User: The target is a DUF3316 domain-containing protein from Vibrio: MKKVTTTLLASAGLIFASTSWAALQTPPPNYTFTTKHYSKTTELYGSQQAAYDAGVVLLANLQAASPQELKAKFNVIAYDPTETNSIELKDGAEISTKVIIDEQGDTRYQGVVKVGYQYLKRDENS

The starting nanobody is: QVQLQESGGGLVQAGGSLRLSCAKSGRPLILIAMGWFRQAPGKEREFVAAISWLVGSTNYADSVKGRFTILRDKGMNTAYLQMNSLEPEDTAVYYCAALVFGSGDPDEYDFWGQGTQVTVSS

Here is the predicted structure of the unmutated complex.
């Protein structure tokens, strides 16, 4: 009889399911929520699939980025740690591809990643 | 912390060869590309070569086409720059760079090595 190993992919996500309700989000005193959008294209690729895959990698890396890295990439002007540490991606990212005709007339493909992000901005008269 | 460690620089006679390497370590971010740049004294840093991590396609500055070859080893997270037929004009500090959060525009490289000196004597 062949040995059968049952791989138990028991998710540890039960803790995450406990967040079935959302607390009202209000900014701390003297701060306002700011929502912005970021759009980035990938390099040019010879296939649509490679361009899409590059977009997937770019998005995955952005989702793993620290607030400091997001600050740098999005060019967020942040003066204090509350502003910087609040930088986070919003849900609903889009990945698409577009067709580019290069200078030699060859067809190339480019990934397009669109994300929203949010952060706290200190009020100027605080 | 993503770290890039260059090696392989040094002094070589004109017409000679060197192989540079650059290994990525630290955080397990997925490379989009790795590239080599160089800066000679009194000049701006310039692009030399890049390789796509996903597909292995390469791009070279015109000044090095046919003489330099960029290679990757995905398993080692390492890029190599094979430099053949070296000329005194190739003398520079060579920097490795990694693209992780952006497009392949030279201004978009996210992590940089410390640089390795390449000196080509007549």
């Amino acid at each position: 009889m062949k040995k059968v190993t049952t791989t138990l992919l028991a998710s540890a996500g039960l803790i995450f399911a406990s967040t079935s309700w959302a607390a009202l989000q209000t900014p701390p005193p003297n701060y306002t929520f700011t929502t912005k959008h970021y759009s980035k294209t990938t390099e040019l690729y010879g296939s649509q699939q490679a361009a899409y895959d590059a977009g997937v990698v770019l998005l995955a890396n952005l989702q793993a980025a620290s607030p400091q890295e997001l600050k740098a990439k999005f060019n967020v002007i942040a003066y204090d740690p509350t502003e910087t540490n609040s930088i986070e991606l919003k849900d609903g990212a889009e990945i698409s591809t577009k067709v580019i005709i290069d200078e030699q007339g060859d067809t190339r493909y480019q990934g397009v990643v669109k994300v929203g992000y949010q952060y706290l901005k200190r009020d100027e008269n605080s | 912390q993503v770290q890039l460690q260059e090696s392989g620089g040094g002094l070589v006679q004109a017409g000679g060869s060197l192989r540079l390497s650059c290994a990525k370590s630290g955080r397990p971010l997925i490379l989009i590309a790795m590239g080599w740049f160089r800066q000679a004294p009194g000049k701006e840093r310039e692009f030399v070569a890049a390789i796509s991590w996903l597909v292995g396609s390469t791009n070279y500055a015109d000044s090095v086409k046919g003489r330099f070859t960029i290679l990757r080893d995905k398993g080692m997270n390492t890029a190599y720059l094979q430099m053949n037929s070296l000329e005194p004009e190739d003398t520079a500090v060579y920097y490795c760079a990694a693209l992780v959060f952006g497009s392949g525009d030279p201004d978009e490289y996210d992590f940089w090595g410390q640089g390795t000196q390449v000196t080509v004597s007549s």

Where do they meet?

Advisor: With the nanobody numbered sequentially, CDR1 lies against a helical target surface around V57, L58 and N61, and its R27 pairs with target E69. CDR2 covers target Y45 and A54. In CDR3, F101 rests on target N61, L62, A65, E69 and K73, while E108 and D110 form salt bridges to target lysines. The structures, and every verdict on whether a change helps, harms or preserves binding, come from computation rather than measurement.

User: What does A33E do in the first trial?

Advisor: It is predicted to be neutral. This CDR1 alanine only grazes target E43, and glutamate puts a like charge nearby with no evident penalty. The starting sequence remains the working design.

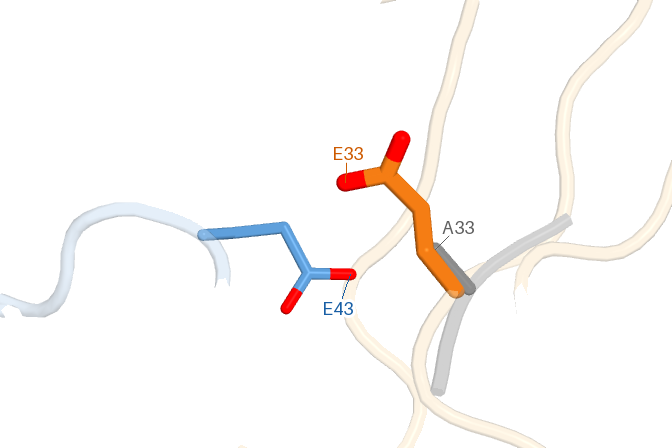
A33E beside target E43, with the old side chain gray, the new one orange and the target blue. These views use one predicted model apiece and draw its polar contacts as dashes; some don't hold up in repeat predictions, and the text doesn't count them.

User: And S103K, in CDR3?

Advisor: The prediction is neutral, so it is not kept. Serine rests on target T42, whereas lysine forms a salt bridge with target E43 and gains backbone hydrogen bonding to T41. The charges are complementary, yet the extra contacts bring no clear gain.

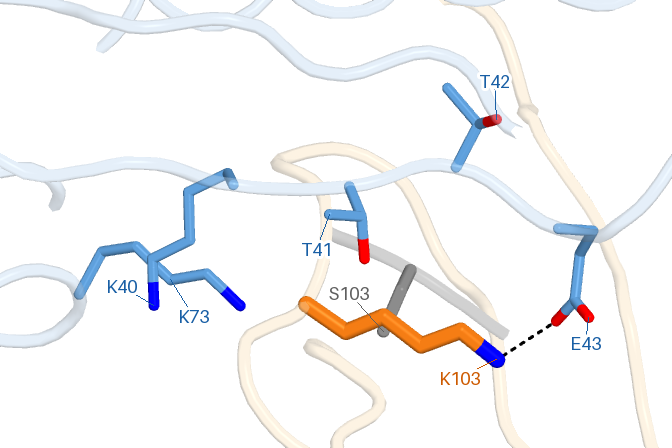
S103K with target K40, T41, T42, E43 and K73.

User: What about L54S, in CDR2?

Advisor: That is predicted to be deleterious. Leucine packs against target D53 and A54, while serine merely brushes Y45. The small polar side chain probably leaves this helical patch uncovered.

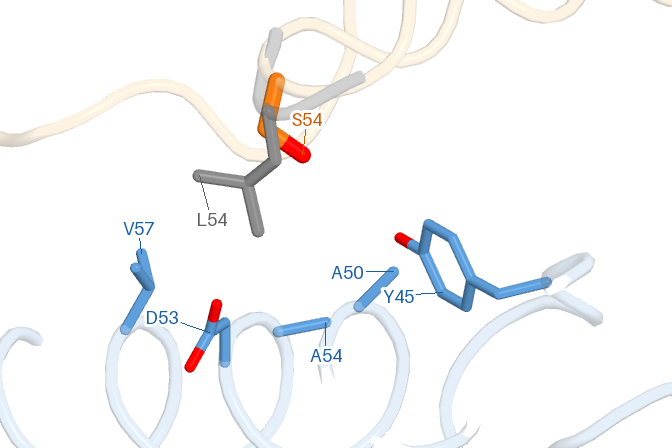
L54S with target Y45, D53, A54 and V57.

User: How does R27Y/I30M/L31Y/G104L fare?

Advisor: It is predicted to be strongly deleterious, and no reliable pose emerges. Originally, binder R27 bonds to target E69 and the A64 backbone, I30 touches V57 and N61, and L31 and G104 make only glancing contact. Tyrosine cannot replace the arginine's charge, but no single substitution can be blamed.

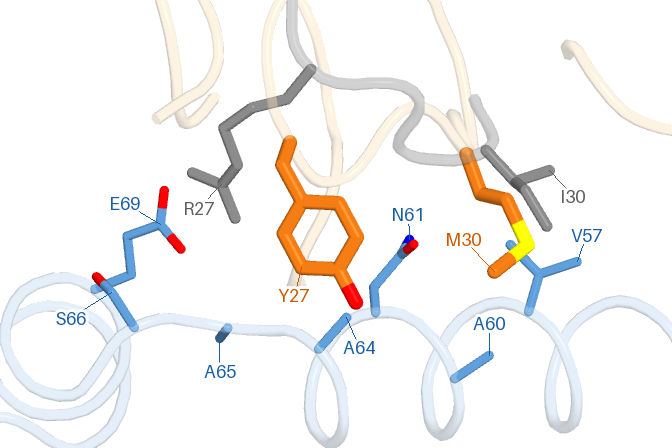
I30M and R27Y near target V57, N61, A64 and E69.

User: What happens with E108Y?

Advisor: The predicted effect is deleterious. This CDR3 glutamate bridges target K40 and K73, while tyrosine scarcely reaches K73. The lysine pair appears to prefer an acidic partner.

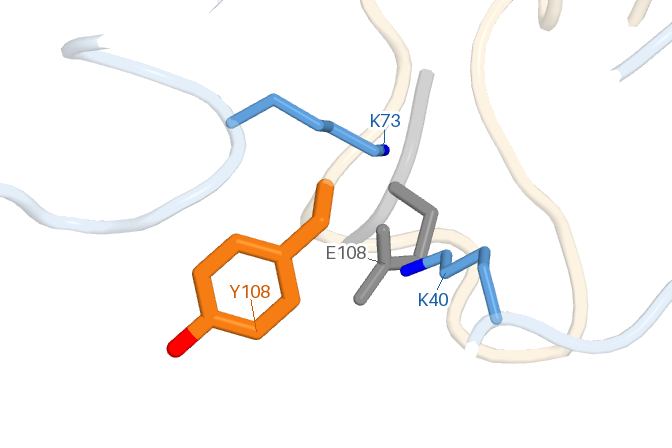
E108Y with target K40 and K73.

User: And D105S, in the same loop?

Advisor: It is predicted to be neutral and is not adopted. Neither side chain keeps steady contact with the target, which may be why this charge is dispensable.

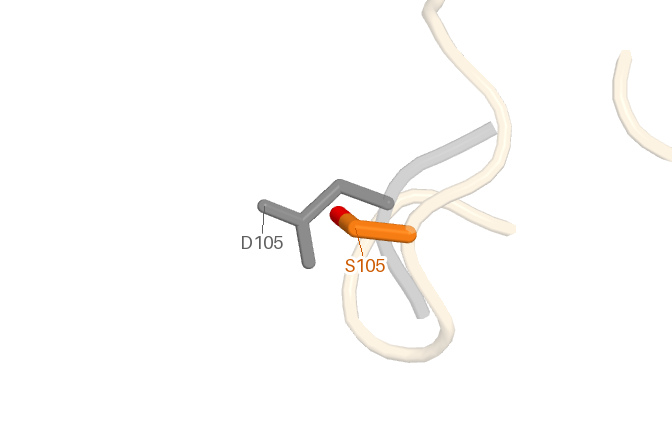
D105S, with no target residue close enough to draw.

User: What does I32H do in CDR1?

Advisor: Histidine is predicted to be deleterious. It keeps isoleucine's contacts with target V57 and L58 and adds A54, so lost contacts are not the explanation. A polar ring probably suits this hydrophobic patch less well than an aliphatic chain.

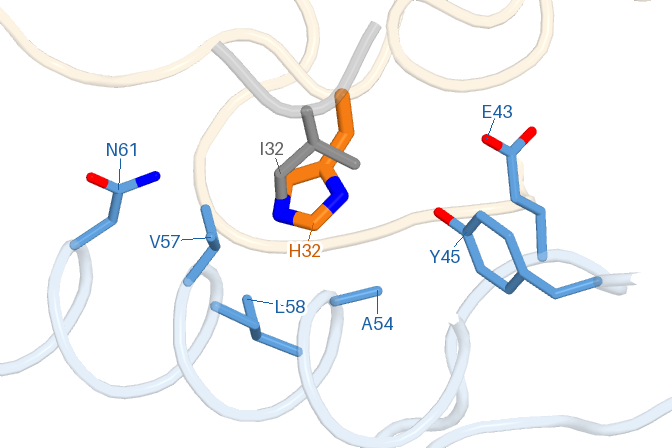
I32H with target A54, V57, L58 and neighbors.

User: How about S52Y, in CDR2?

Advisor: This trial is predicted to be neutral. Serine just grazes target Y45, and tyrosine lies against E43 instead. There seems to be room for a ring but no advantage, and the working design is unchanged.

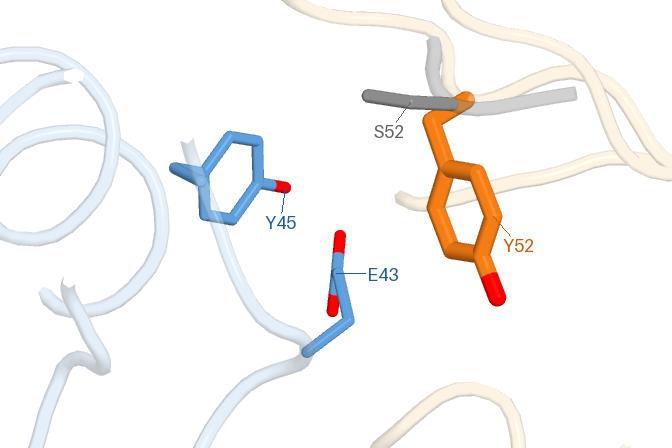
S52Y with target E43 and Y45.

User: What comes of L99Y/G102E/G104S/E108D?

Advisor: Together these CDR3 substitutions are predicted to be deleterious. Binder positions 99, 102 and 104 touch the target lightly at most, before and after. The shorter D108 keeps the salt bridge to target K73 but loses K40, and binder V100 stops packing against N61. Either loss could contribute, though neither is isolated.

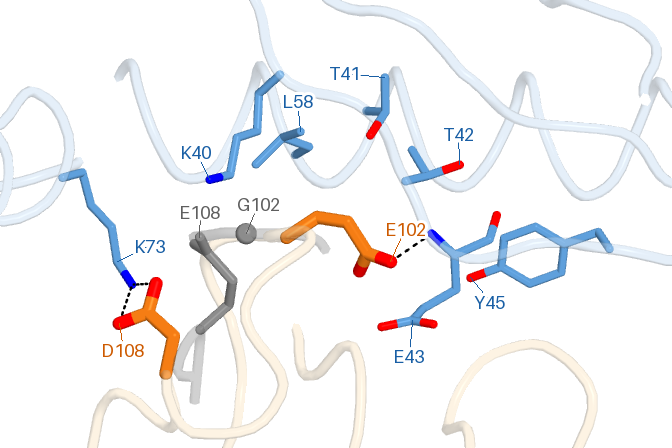
G102E and E108D near target K40, L58 and K73.

User: And A33L/S52F/V100A/G102Y?

Advisor: The combination is predicted to be severely deleterious, leaving no trustworthy pose. Three small binder residues that skim the target become bulky, and V100, which lies against target N61, shrinks. Crowding is plausible, but the cause is unresolved.

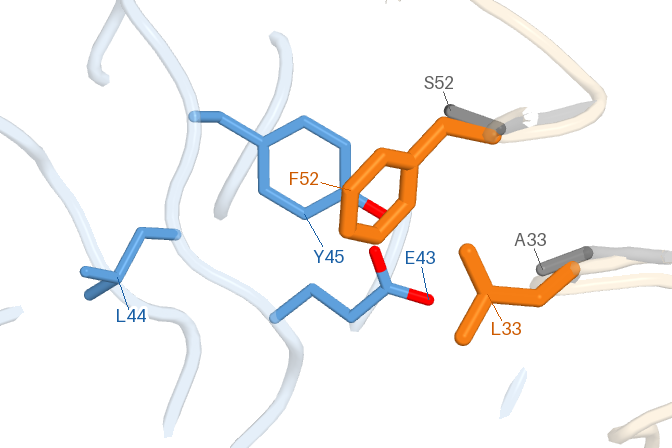
S52F and A33L, laid onto the earlier design's pose, with target E43, L44 and Y45.

User: What about D110Y, in CDR3?

Advisor: This single substitution is predicted to be strongly deleterious. Aspartate forms a salt bridge with target K73, and with tyrosine the complex has no dependable pose. That suggests the charge pair is an anchor, although the ring's bulk may also matter.

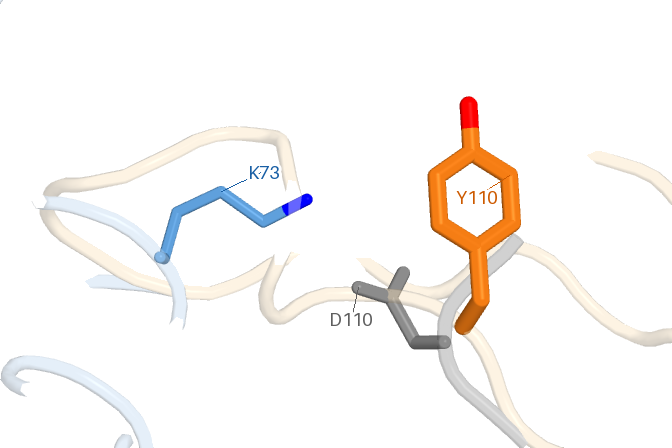
D110Y, laid onto the earlier design's pose, with target K73.

User: What does S52D do?

Advisor: It is predicted to be beneficial, and it enters the working design. Where serine hardly reaches target Y45, aspartate packs against it and makes a hydrogen bond. Binder G104 also gains a backbone hydrogen bond to target E43. A compact acceptor seems to suit the target tyrosine's hydroxyl.

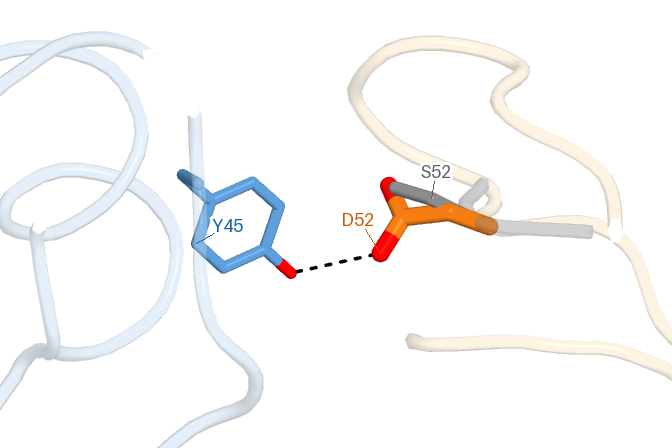
S52D with target Y45.

User: How does S103K fare with D52 in place?

Advisor: Here it is predicted to be strongly deleterious and is dropped. Serine only skims target K40 through E43, and lysine again bonds to T41 and E43. However, the backbone hydrogen bonds between binder G104 and target E43, and between binder E108 and target K73, disappear. These shifts may not explain so large a drop, but the earlier neutral result evidently depends on its background.

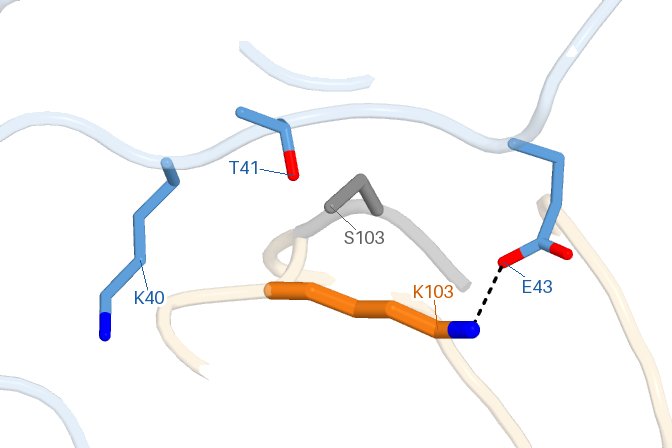
S103K, with the old binder laid onto the new pose, beside target K40, T41 and E43.

User: What about L29I/V100M/G102S/G104E?

Advisor: The prediction is strongly deleterious. Binder I29 still touches target N61, and M100 keeps valine's backbone bond to N61 but not its packing. Binder S102 and E104 hydrogen-bond to target T41, while position 104 gives up E43. Binder R27 also loses its bond to target A64, and E108 its bridge to K40. The new bonds apparently fail to compensate, with no one substitution singled out.

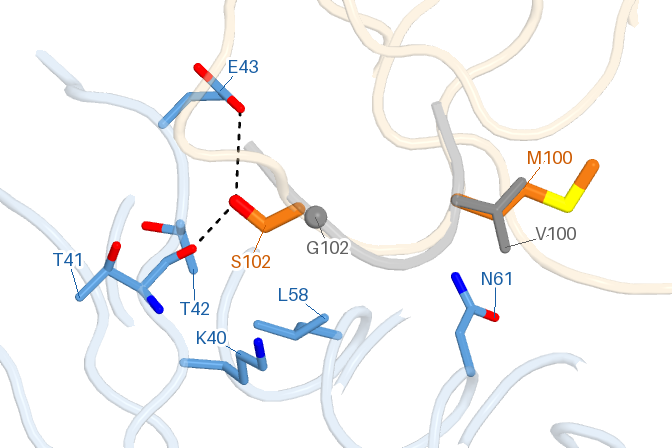
G102S and V100M near target T41, L58 and N61.

User: And L99D, in CDR3?

Advisor: It is predicted to be neutral and is not carried forward. Neither residue steadily touches the target. Binder G104 loses its bond to target E43 and E108 its bridge to K40, so those losses need not be costly. The same goes for binder I32 slipping off target V57, which occurs in neutral and deleterious trials alike.

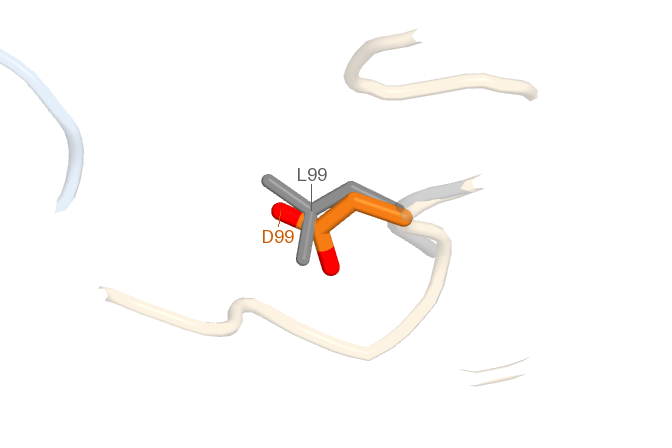
L99D, with no target residue near enough to draw.

User: What happens with R27T/L54F/V55I/G104N?

Advisor: This set is predicted to be markedly deleterious. Binder T27 loses arginine's bonds to target E69 and A64. Binder F54 trades target D53 for Y45 and V57 while keeping A54, I55 stays on Y45, and N104 retains the bond to E43. Losing the arginine is a plausible cause, but it is never changed alone.

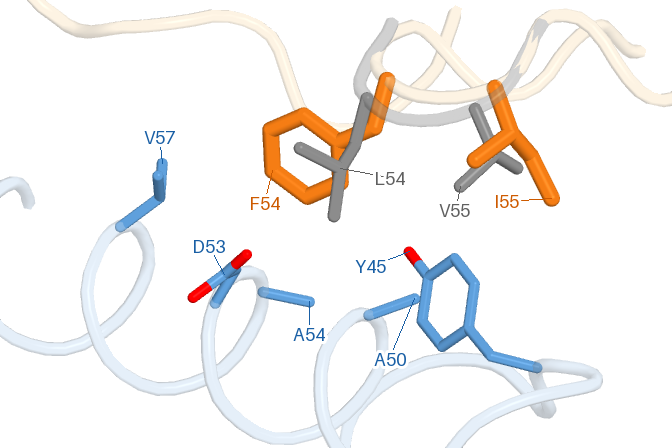
L54F and V55I near target Y45, D53, A54 and V57.

User: And I32L/D52N/V55A/V100F?

Advisor: These are predicted to be beneficial together, and all join the working design. Binder L32 still packs against target V57 and L58, N52 keeps the hydrogen bond to Y45, and A55 still touches that ring. Binder F100 retains the backbone bond to target N61 without valine's packing. Such similar contacts do not explain the gain, and no one substitution earns the credit.

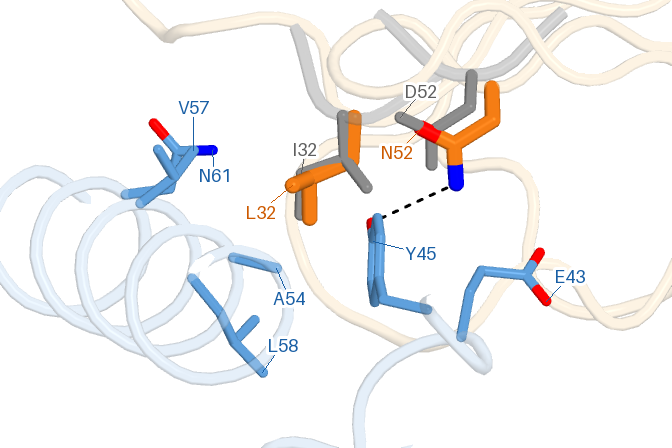
I32L and D52N near target Y45, V57 and L58.

User: Which design is best overall?

Advisor: That one, which carries I32L/S52N/V55A/V100F relative to the start and is predicted to bind far better, with a confidently modelled interface: QVQLQESGGGLVQAGGSLRLSCAKSGRPLILLAMGWFRQAPGKEREFVAAINWLAGSTNYADSVKGRFTILRDKGMNTAYLQMNSLEPEDTAVYYCAALFFGSGDPDEYDFWGQGTQVTVSS

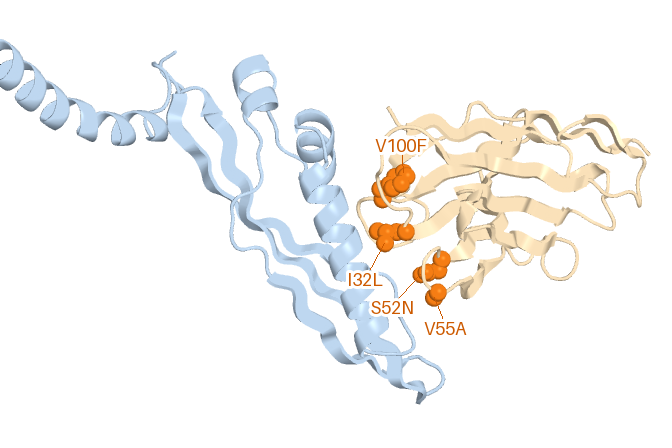
The whole final complex, target pale blue and binder pale orange, with side chains that differ from the start as orange spheres.

User: What does this target want from a binder?

Advisor: The predictions favor an aliphatic side chain at binder position 32 against target V57 and L58, leucine at 54 over target A54, and a compact hydrogen-bonding residue, aspartate or asparagine, at 52 beside target Y45. They also favor acidic residues facing the target lysines, with binder D110 on K73 and E108 on K40.

The best design keeps binder R27 on target E69, L29 on N61, the backbone bonds from positions 30 and 100 to N61, and the broad packing of F101, though none is tested in isolation. Binder positions 99 and 105 appear more tolerant.

The predictions argue against histidine at 32, serine at 54, tyrosine in place of either acidic anchor, and lysine at 103 alongside D52. Added contacts alone are no guarantee of better predicted binding.